# Four helix bundle protein: a minibinder, swap by swap

The target is the four helix bundle protein from Bdellovibrionales.

Target sequence: MARSKHLKIYQDAYHFTRELYRIKLKLPKALKYDLGEQISSSALRMLKGVVVANGSKNKNSSLQVVTLEIEVIWVFLRMLLDLQGISKGEFNLLSERLVEISKQNNNWRSWAKKVDTAVEIV

Starting binder, the first parent: DLSDREVDALTDAFNRLAEIYEEAADNLLAFVEASADDPTEESGDRILEYVRFLRRQARRMRWLADRLRQ

Here is the predicted structure of the unmutated complex.
Amino acid sequence: MARSKHLKIYQDAYHFTRELYRIKLKLPKALKYDLGEQISSSALRMLKGVVVANGSKNKNSSLQVVTLEIEVIWVFLRMLLDLQGISKGEFNLLSERLVEISKQNNNWRSWAKKVDTAVEIV
Amino acid sequence: DLSDREVDALTDAFNRLAEIYEEAADNLLAFVEASADDPTEESGDRILEYVRFLRRQARRMRWLADRLRQ
Repeated sequence: MARSKHLKIYQDAYHFTRELYRIKLKLPKALKYDLGEQISSSALRMLKGVVVANGSKNKNSSLQVVTLEIEVIWVFLRMLLDLQGISKGEFNLLSERLVEISKQNNNWRSWAKKVDTAVEIV
Repeated sequence: DLSDREVDALTDAFNRLAEIYEEAADNLLAFVEASADDPTEESGDRILEYVRFLRRQARRMRWLADRLRQ
């Protein structure tokens, strides 16, 4: 676990998860217990996927989980913006952070696929 | 205080989430079954539980979409 905290993707995902949790706490009741809970839970599963991937020899399934949760988070972010649960400024900032996490995850998945292919051949 | 346009947008979003969860569950299960690496009960059980969770989430999203239409 100490090794995960040194990964840039872990740091970015952790900070993103904290920001979503703080946003959830400020949401009106109508949004907090449905959309707020859903997006923060997806962010926690994303962070868990990063931690599990870091500790696994075969990273493909855990990084697939990270990809899935990022896709789900995008939909919930848009819902929160459309329902005025977050500001346009908050949406833009969170979107920039999520893009950076997604890029790192895509790079990591590409690396993991190459390693698996080499192992299967040998 | 939701307009008809907002209800339509939310309904479409929940149905899209259901599709995302359903596709992810199917893809993850297929990926694990195709993998020759150690499919031990510990790893397989966690993945199968996550697949079940994704399918429950898909049903929940479709229920929310249907409820908005009523």

Every structure here is modelled, and every outcome is a computed change in expected binding, not one measured at the bench.

## Trial 1: leucine 2 to glutamate, phenylalanine 53 to leucine

Binder Leu2 sits in the loop before helix 1, and binder Phe53 sits on helix 2. What happens when the first becomes glutamate and the second leucine?

Together the swaps are predicted to diminish binding by a large margin, so the parent is unchanged. In the parent, Phe53 lies against target Arg45, while Leu2 only just reaches target Leu83. The variant has no dependable placement on the target, so there are no new contacts to compare. Losing the aromatic ring beside Arg45 may contribute, but the pair cannot be separated.

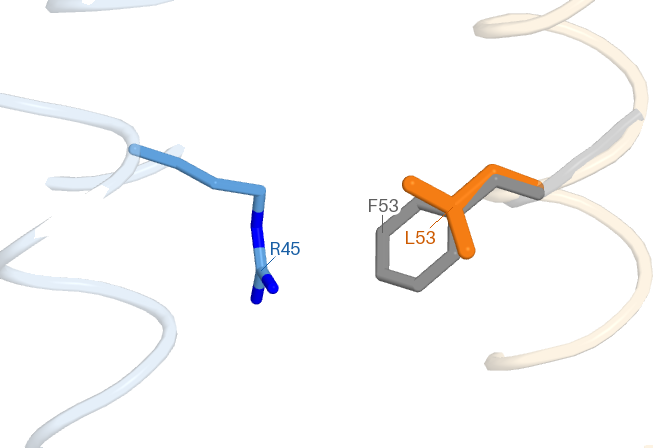
Phenylalanine 53 to leucine on the binder, with the variant laid onto the parent's pose: old side chain gray, new one orange, target Arg45 blue. Throughout, dashed lines are the polar contacts of just the one model drawn; the discussion ignores those that don't recur across predictions.

## Trial 2: arginine 16 to leucine, phenylalanine 31 to tryptophan

Both positions are on binder helix 1. Does the interface prefer a nonpolar side chain at 16 and a larger aromatic one at 31?

It does not: this pair is predicted to diminish binding, and the parent stays. Before the swaps, binder Arg16 has only a slight contact with target Val75, and binder Phe31 rests on target Ser61. Afterwards the model offers no trustworthy pose. The contacts therefore don't explain the loss, nor do they show which swap matters more.

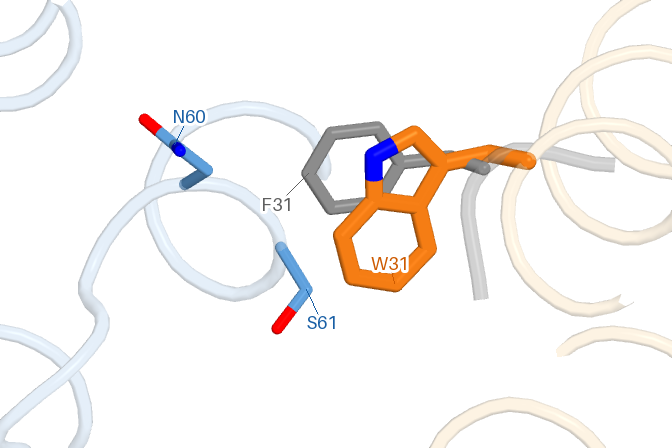
Phenylalanine 31 to tryptophan on the binder, drawn with target Asn60 and Ser61.

## Trial 3: leucine 10 to isoleucine, leucine 68 to tyrosine

Binder Leu10, on helix 1, touches target Met79 and Leu83. Binder Leu68, near the end of helix 2, has no steady contact with the target. What do isoleucine and tyrosine do in their places?

The pair is predicted to boost binding, and both swaps carry forward into a new parent. Tyr68 now hydrogen-bonds to the backbone of target Ala30 and rests against target Leu31 and Asp34. Ile10 keeps Leu83 but gives up Met79. The binder also shifts: its Tyr21 gains a hydrogen bond to target Arg45 and a contact with Leu68, while its Tyr50 loses a hydrogen bond to target Glu69. A likely reason for the gain is that tyrosine's hydroxyl can hydrogen-bond where leucine cannot, though the two swaps are not tested apart.

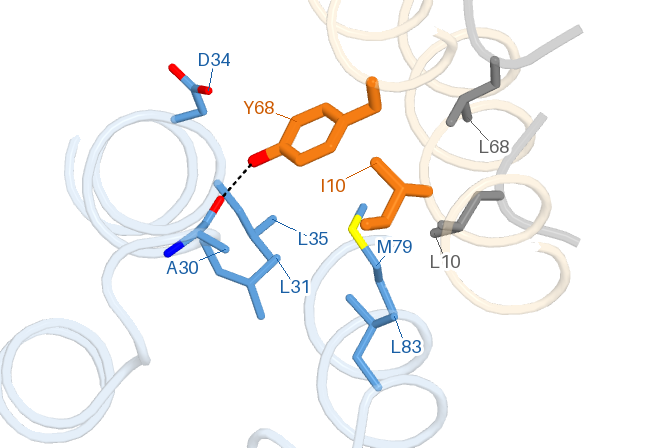
Leucine 10 to isoleucine and leucine 68 to tyrosine on the binder, drawn with target Ala30, Leu31, Asp34, Leu35, Met79 and Leu83.

## Trial 4: alanine 13 to glycine, leucine 17 to valine

These two helix 1 positions face the same stretch of target: Ala13 meets Met79, and Leu17 meets Val72, Val75 and Phe76. Both swaps trim the side chain. Is less bulk a help or a cost?

Here it is a help: the pair is predicted to boost binding strongly, and Gly13 and Val17 join the parent. Val17 keeps all three of its target contacts despite being smaller, and Gly13 stays near Val75 and Met79. Around them, binder Phe14 gains contacts with target Phe76 and Met79, and binder Arg16 gains one with Val75. Perhaps the reduced bulk lets these neighbors settle closer. Which swap does more is unknown.

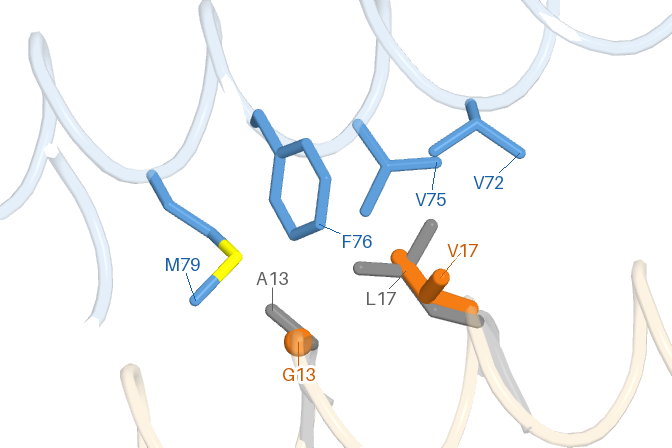
Leucine 17 to valine and alanine 13 to glycine on the binder, drawn with target Val72, Val75, Phe76 and Met79.

## Trial 5: isoleucine 10 to leucine, phenylalanine 14 to histidine

Binder Phe14 now touches five target residues: Asp34, Leu35, Gln38, Phe76 and Met79. Can histidine fill that role while position 10 returns to leucine?

Binding is predicted to diminish, so neither swap is kept. His14 forms a hydrogen bond to Gln38 and still meets Met79, but its contacts with Asp34, Leu35 and Phe76 disappear. Leu10 holds Leu83 and adds Leu35. On helix 2, binder Leu64 loses Asp34 and Gln38, and binder Met61 loses Phe76. Histidine is smaller and more polar than phenylalanine, which may suit this largely nonpolar setting less well, although position 10 changed too.

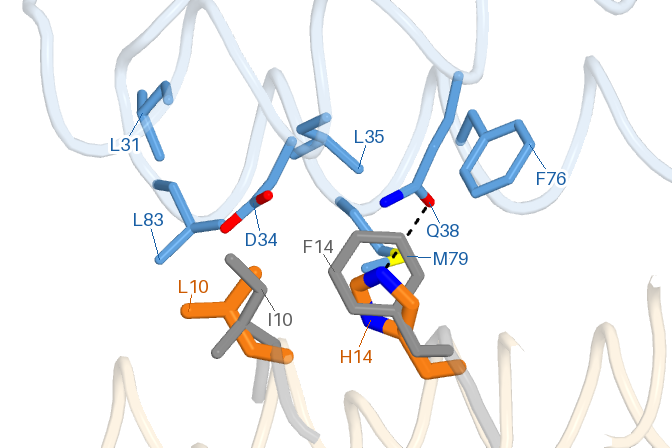
Phenylalanine 14 to histidine and isoleucine 10 to leucine on the binder, drawn with target Leu31, Asp34, Leu35, Gln38, Phe76, Met79 and Leu83.

## Trial 6: alanine 24 to phenylalanine, isoleucine 47 to methionine

Binder Ala24, on helix 1, rests on target Leu68. Binder Ile47, on helix 2, has no steady target contact. Does a large ring at 24 add anything?

No appreciable change in binding is predicted, and the parent remains as it is. Phe24 keeps Leu68 and adds target Gln64, while Met47 is as far from the action as Ile47 was. The additional contact evidently brings no net benefit in this pair.

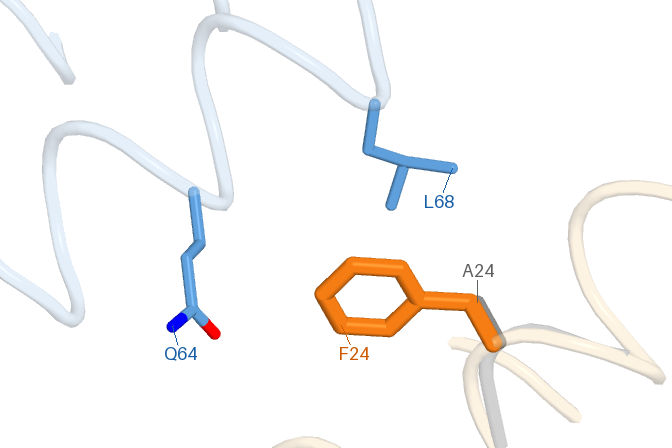
Alanine 24 to phenylalanine on the binder, drawn with target Gln64 and Leu68.

## Trial 7: glutamate 6 to alanine, phenylalanine 14 to aspartate

Binder Glu6, near the start of helix 1, lies against target Leu83. What follows if it is cut back to alanine while Phe14 becomes an acid?

The double swap is predicted to diminish binding severely, and the parent holds. No reliable pose emerges, so Phe14's five contacts and Glu6's one have no modelled replacements. An aspartate at 14 would bring negative charge to a mostly nonpolar patch that also includes the target's own acidic Asp34, a plausible cause. The change at 6 may still have a share.

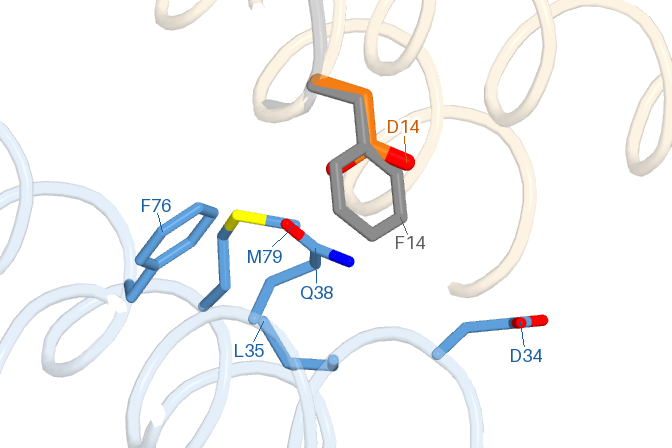
Phenylalanine 14 to aspartate on the binder, with the variant laid onto the parent's pose and target Asp34, Leu35, Gln38, Phe76 and Met79 drawn.

## Trial 8: glutamate 6 to glutamine, isoleucine 20 to leucine

One swap removes a charge at binder position 6; the other reshapes a nonpolar side chain at 20, farther along helix 1. Does either detail matter?

The prediction is level with the parent, which stays in place. Gln6 rests on target Leu83 just as Glu6 did, and Leu20 keeps Ile20's contacts with target Glu71 and Val72. Leucine and isoleucine are alike in size and polarity, which fits the flat result.

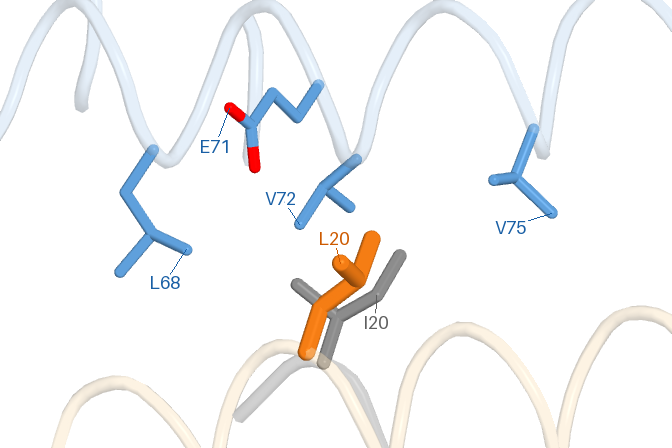
Isoleucine 20 to leucine on the binder, drawn with target Leu68, Glu71, Val72 and Val75.

## Trial 9: glutamate 6 to glutamine, glutamate 23 to asparagine

Glutamine returns at position 6, now paired with a swap at binder Glu23, a helix 1 residue without steady target contact. Does removing both negative charges shift the balance?

Predicted binding hardly moves, and the parent is kept. Gln6 again rests on Leu83, and Asn23 touches the target no more than Glu23 did. The contact at 6 is with a nonpolar leucine, so the charge is probably of little use there.

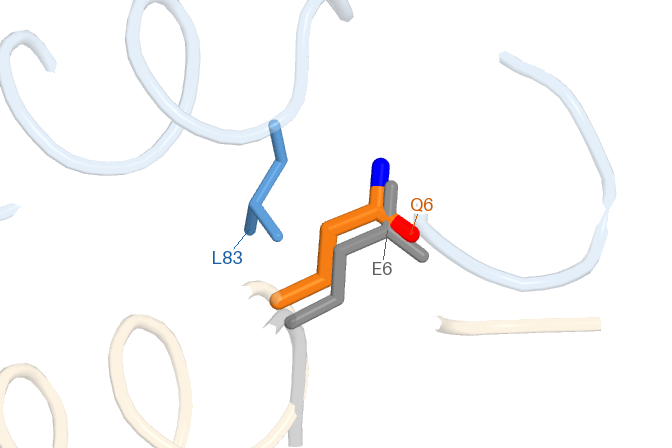
Glutamate 6 to glutamine on the binder, drawn with target Leu83.

## Trial 10: alanine 9 to arginine, tyrosine 68 to arginine

Binder Ala9 has only a faint contact with target Leu83. Binder Tyr68 hydrogen-bonds to both Asp34 and the backbone of Ala30. What do two arginines bring?

In the prediction they bring no clear change, so the parent is retained. Arg9 forms a salt bridge with target Asp82. Arg68 keeps the hydrogen bond to the Ala30 backbone and replaces the one to Asp34 with a salt bridge. Arginine's positive charge suits Asp34, which may be why it can stand in for tyrosine, yet the two added salt bridges yield no net gain.

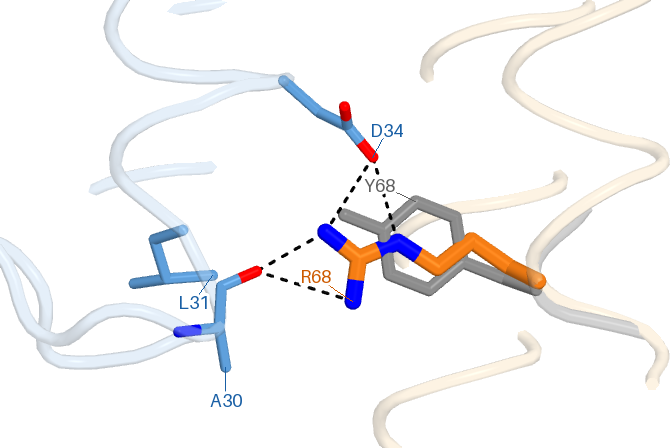
Tyrosine 68 to arginine on the binder, drawn with target Ala30, Leu31 and Asp34.

## Trial 11: leucine 64 to serine, arginine 67 to tyrosine

Both residues lie on helix 2 near target Asp34: binder Leu64 touches it and Gln38, and binder Arg67 forms a salt bridge with it. How much depends on these two?

Little, it seems, since binding is predicted to stay about where it was. The parent is not replaced. Ser64 makes a hydrogen bond to Asp34 but loses Gln38, and Tyr67 has no steady contact. Meanwhile binder Arg60 takes up a salt bridge with Asp34, and Tyr68 drops its hydrogen bond there. One positive charge near Asp34 may be covering for another.

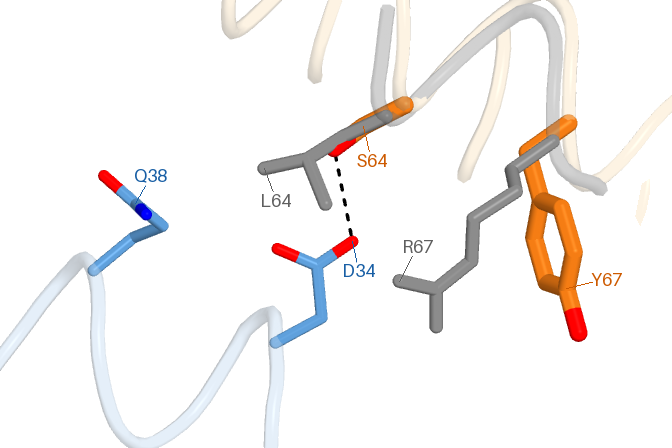
Leucine 64 to serine and arginine 67 to tyrosine on the binder, drawn with target Asp34 and Gln38.

## Trial 12: glutamate 6 to leucine, phenylalanine 14 to leucine

Leucine is nonpolar, like phenylalanine, but has no ring. Is that enough at position 14, with another leucine at 6?

It is not, as the pair is predicted to diminish binding and the parent stands. Leu6 still meets Leu83. Leu14, however, keeps only marginal contact with Leu35, Phe76 and Met79, and loses Asp34 and Gln38. Leucine's smaller size is the likely reason, with the caveat that position 6 changes as well.

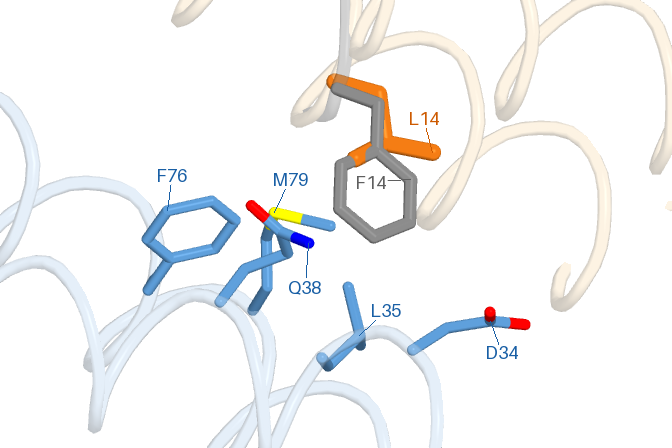
Phenylalanine 14 to leucine on the binder, drawn with target Asp34, Leu35, Gln38, Phe76 and Met79.

## Trial 13: glycine 13 to tyrosine, leucine 54 to phenylalanine

Binder Gly13 sits close to target Val75 and Met79, and binder Leu54, on helix 2, rests on target Leu68. Is there room for two aromatic rings?

Apparently not in the parent's arrangement: binding is predicted to diminish greatly, and the parent goes on unchanged. The binder takes up a different pose, with Tyr13 against Leu83 and Phe54 against Val75 and Phe76. Both new side chains find nonpolar partners, but their bulk may force the move. The trial does not say which one is responsible.

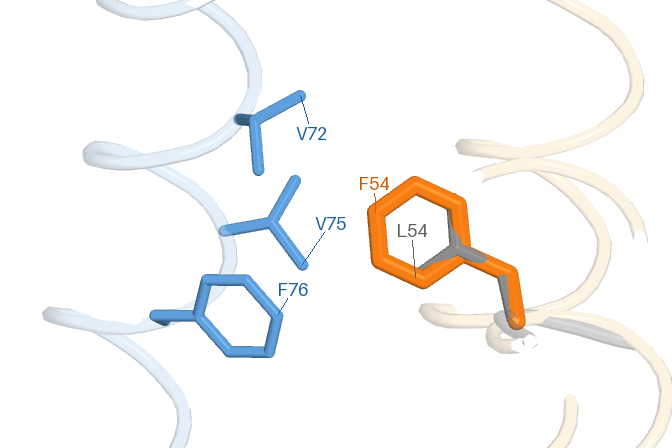
Leucine 54 to phenylalanine on the binder, with the old binder laid onto the new pose and target Val72, Val75 and Phe76 drawn.

## Trial 14: isoleucine 10 to leucine, arginine 67 to aspartate

Position 10 goes back to leucine once more, this time beside a charge reversal at 67. Does the binder need the salt bridge from Arg67 to target Asp34?

Predicted binding is essentially the same without it, and the parent does not change. Leu10 rests on Leu83 as Ile10 did, and binder Ala9 now touches Leu83 too. Asp67 has no steady target contact. Since leucine at 10 is tolerated here, the loss in Trial 5 more likely stems from histidine 14.

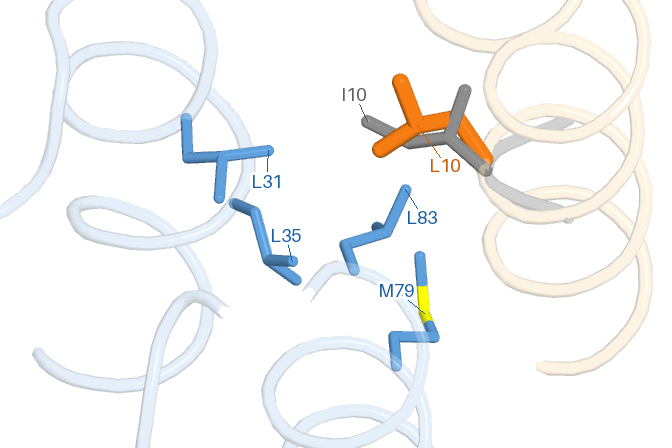
Isoleucine 10 to leucine on the binder, drawn with target Leu31, Leu35, Met79 and Leu83.

## Trial 15: isoleucine 20 to arginine, arginine 67 to lysine

Binder Ile20 touches target Glu71 and Val72. Would a long, positively charged side chain do better there, with lysine in place of arginine at 67?

The prediction shows no real difference, so the parent remains. Arg20 forms a salt bridge with Glu71 and reaches Leu68 and Val122, but gives up Val72. Lys67 preserves the salt bridge with Asp34, as its matching charge would suggest. Binder Leu28 and Phe31 also pick up target Ile121 and Val119. Even so, these additions bring no overall advantage.

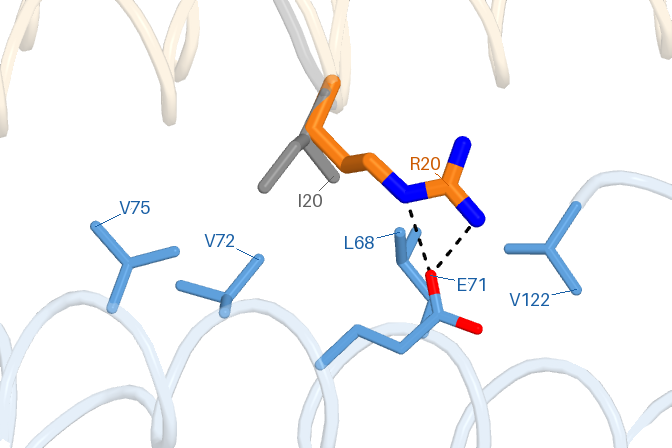
Isoleucine 20 to arginine on the binder, drawn with target Leu68, Glu71, Val72, Val75 and Val122.

## Trial 16: isoleucine 20 to leucine, leucine 64 to valine

Leucine comes back at 20, and position 64 is shortened to valine. Does the loss of a little length on helix 2 show?

Not in predicted binding, which is on a par with the parent, so nothing is carried over. Leu20 again keeps Glu71 and Val72. Val64 holds Asp34 but no longer reaches Gln38, probably because it is shorter, and binder Met61 loses Phe76. These contacts look expendable.

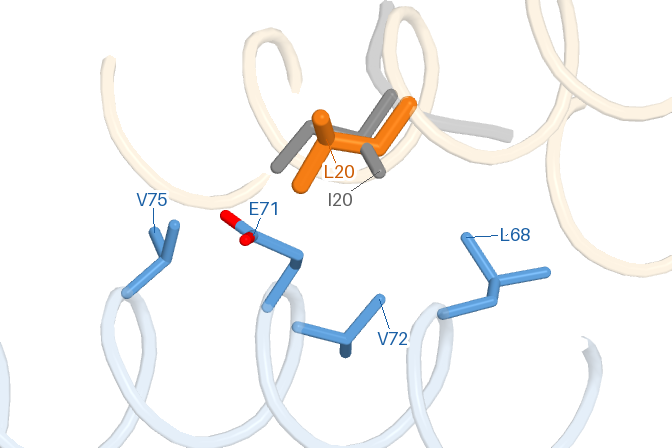
Isoleucine 20 to leucine on the binder, drawn with target Leu68, Glu71, Val72 and Val75.

## Trial 17: phenylalanine 14 to aspartate, arginine 60 to serine

Aspartate appears at 14 again, with a new partner: binder Arg60, a helix 2 residue only just in reach of target Gln38. Does the change of partner alter the result?

The pair is predicted to diminish binding drastically, and the parent keeps its place. As in Trial 7, the model finds no convincing pose. Aspartate 14 is what the two trials share, which makes it the leading suspect, and an acid in this mostly nonpolar site is a reasonable explanation.

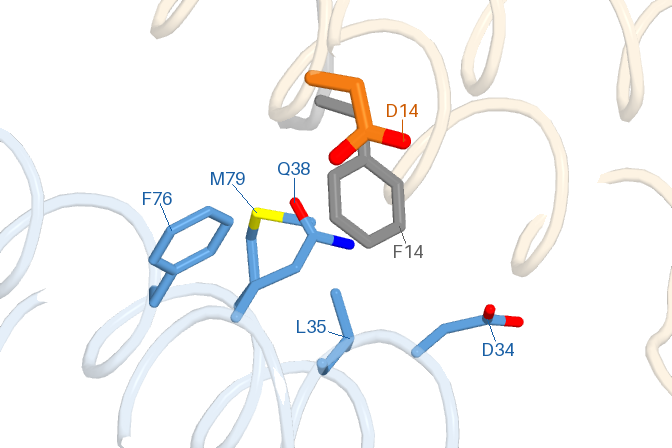
Phenylalanine 14 to aspartate on the binder, drawn with target Asp34, Leu35, Gln38, Phe76 and Met79.

## The best design

The best design is the parent formed in Trial 4. It differs from the starting binder by isoleucine 10, glycine 13, valine 17 and tyrosine 68, and its predicted binding is far stronger.

Best binder: DLSDREVDAITDGFNRVAEIYEEAADNLLAFVEASADDPTEESGDRILEYVRFLRRQARRMRWLADRYRQ

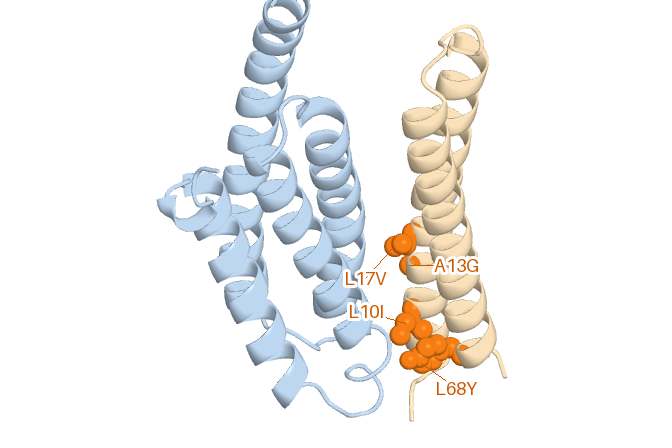
The whole complex, with the target pale blue, the binder pale orange, and the side chains that differ from the start as orange spheres.

## What this target wants from a binder

The predictions favor a nonpolar face on helix 1, centered on phenylalanine 14. That ring sits among target Asp34, Leu35, Gln38, Phe76 and Met79. Histidine and leucine there each accompany a plain loss, and aspartate a large one twice, so a large aromatic side chain is the choice to keep and an acid the one to avoid.

Next to it, small seems better. Glycine 13 and valine 17 arrive together with a large gain, against target Val72, Val75, Phe76 and Met79, while tyrosine 13 appears in a large loss shared with phenylalanine 54. Position 10 needs a nonpolar side chain to meet Leu83, and isoleucine and leucine seem interchangeable.

At the end of helix 2, position 68 favors a side chain that can hydrogen-bond to the Ala30 backbone and interact with Asp34. Tyrosine arrives with a gain, and arginine appears to serve as well.

Other positions are forgiving, at least in the pairs tried: glutamate or glutamine at 6, isoleucine, leucine or arginine at 20, alanine or phenylalanine at 24, and leucine, serine or valine at 64. Position 67 accepts even a reversed charge, so an extra salt bridge at the rim should not be counted as a gain in itself.

Some questions stay open. Swaps at binder Leu2, Arg16, Phe31, Phe53 and Leu54 occur only in losing pairs, so keeping the original residues is the cautious choice. Binder Tyr21, Tyr50 and Met61 also touch the target, but no swap tests them.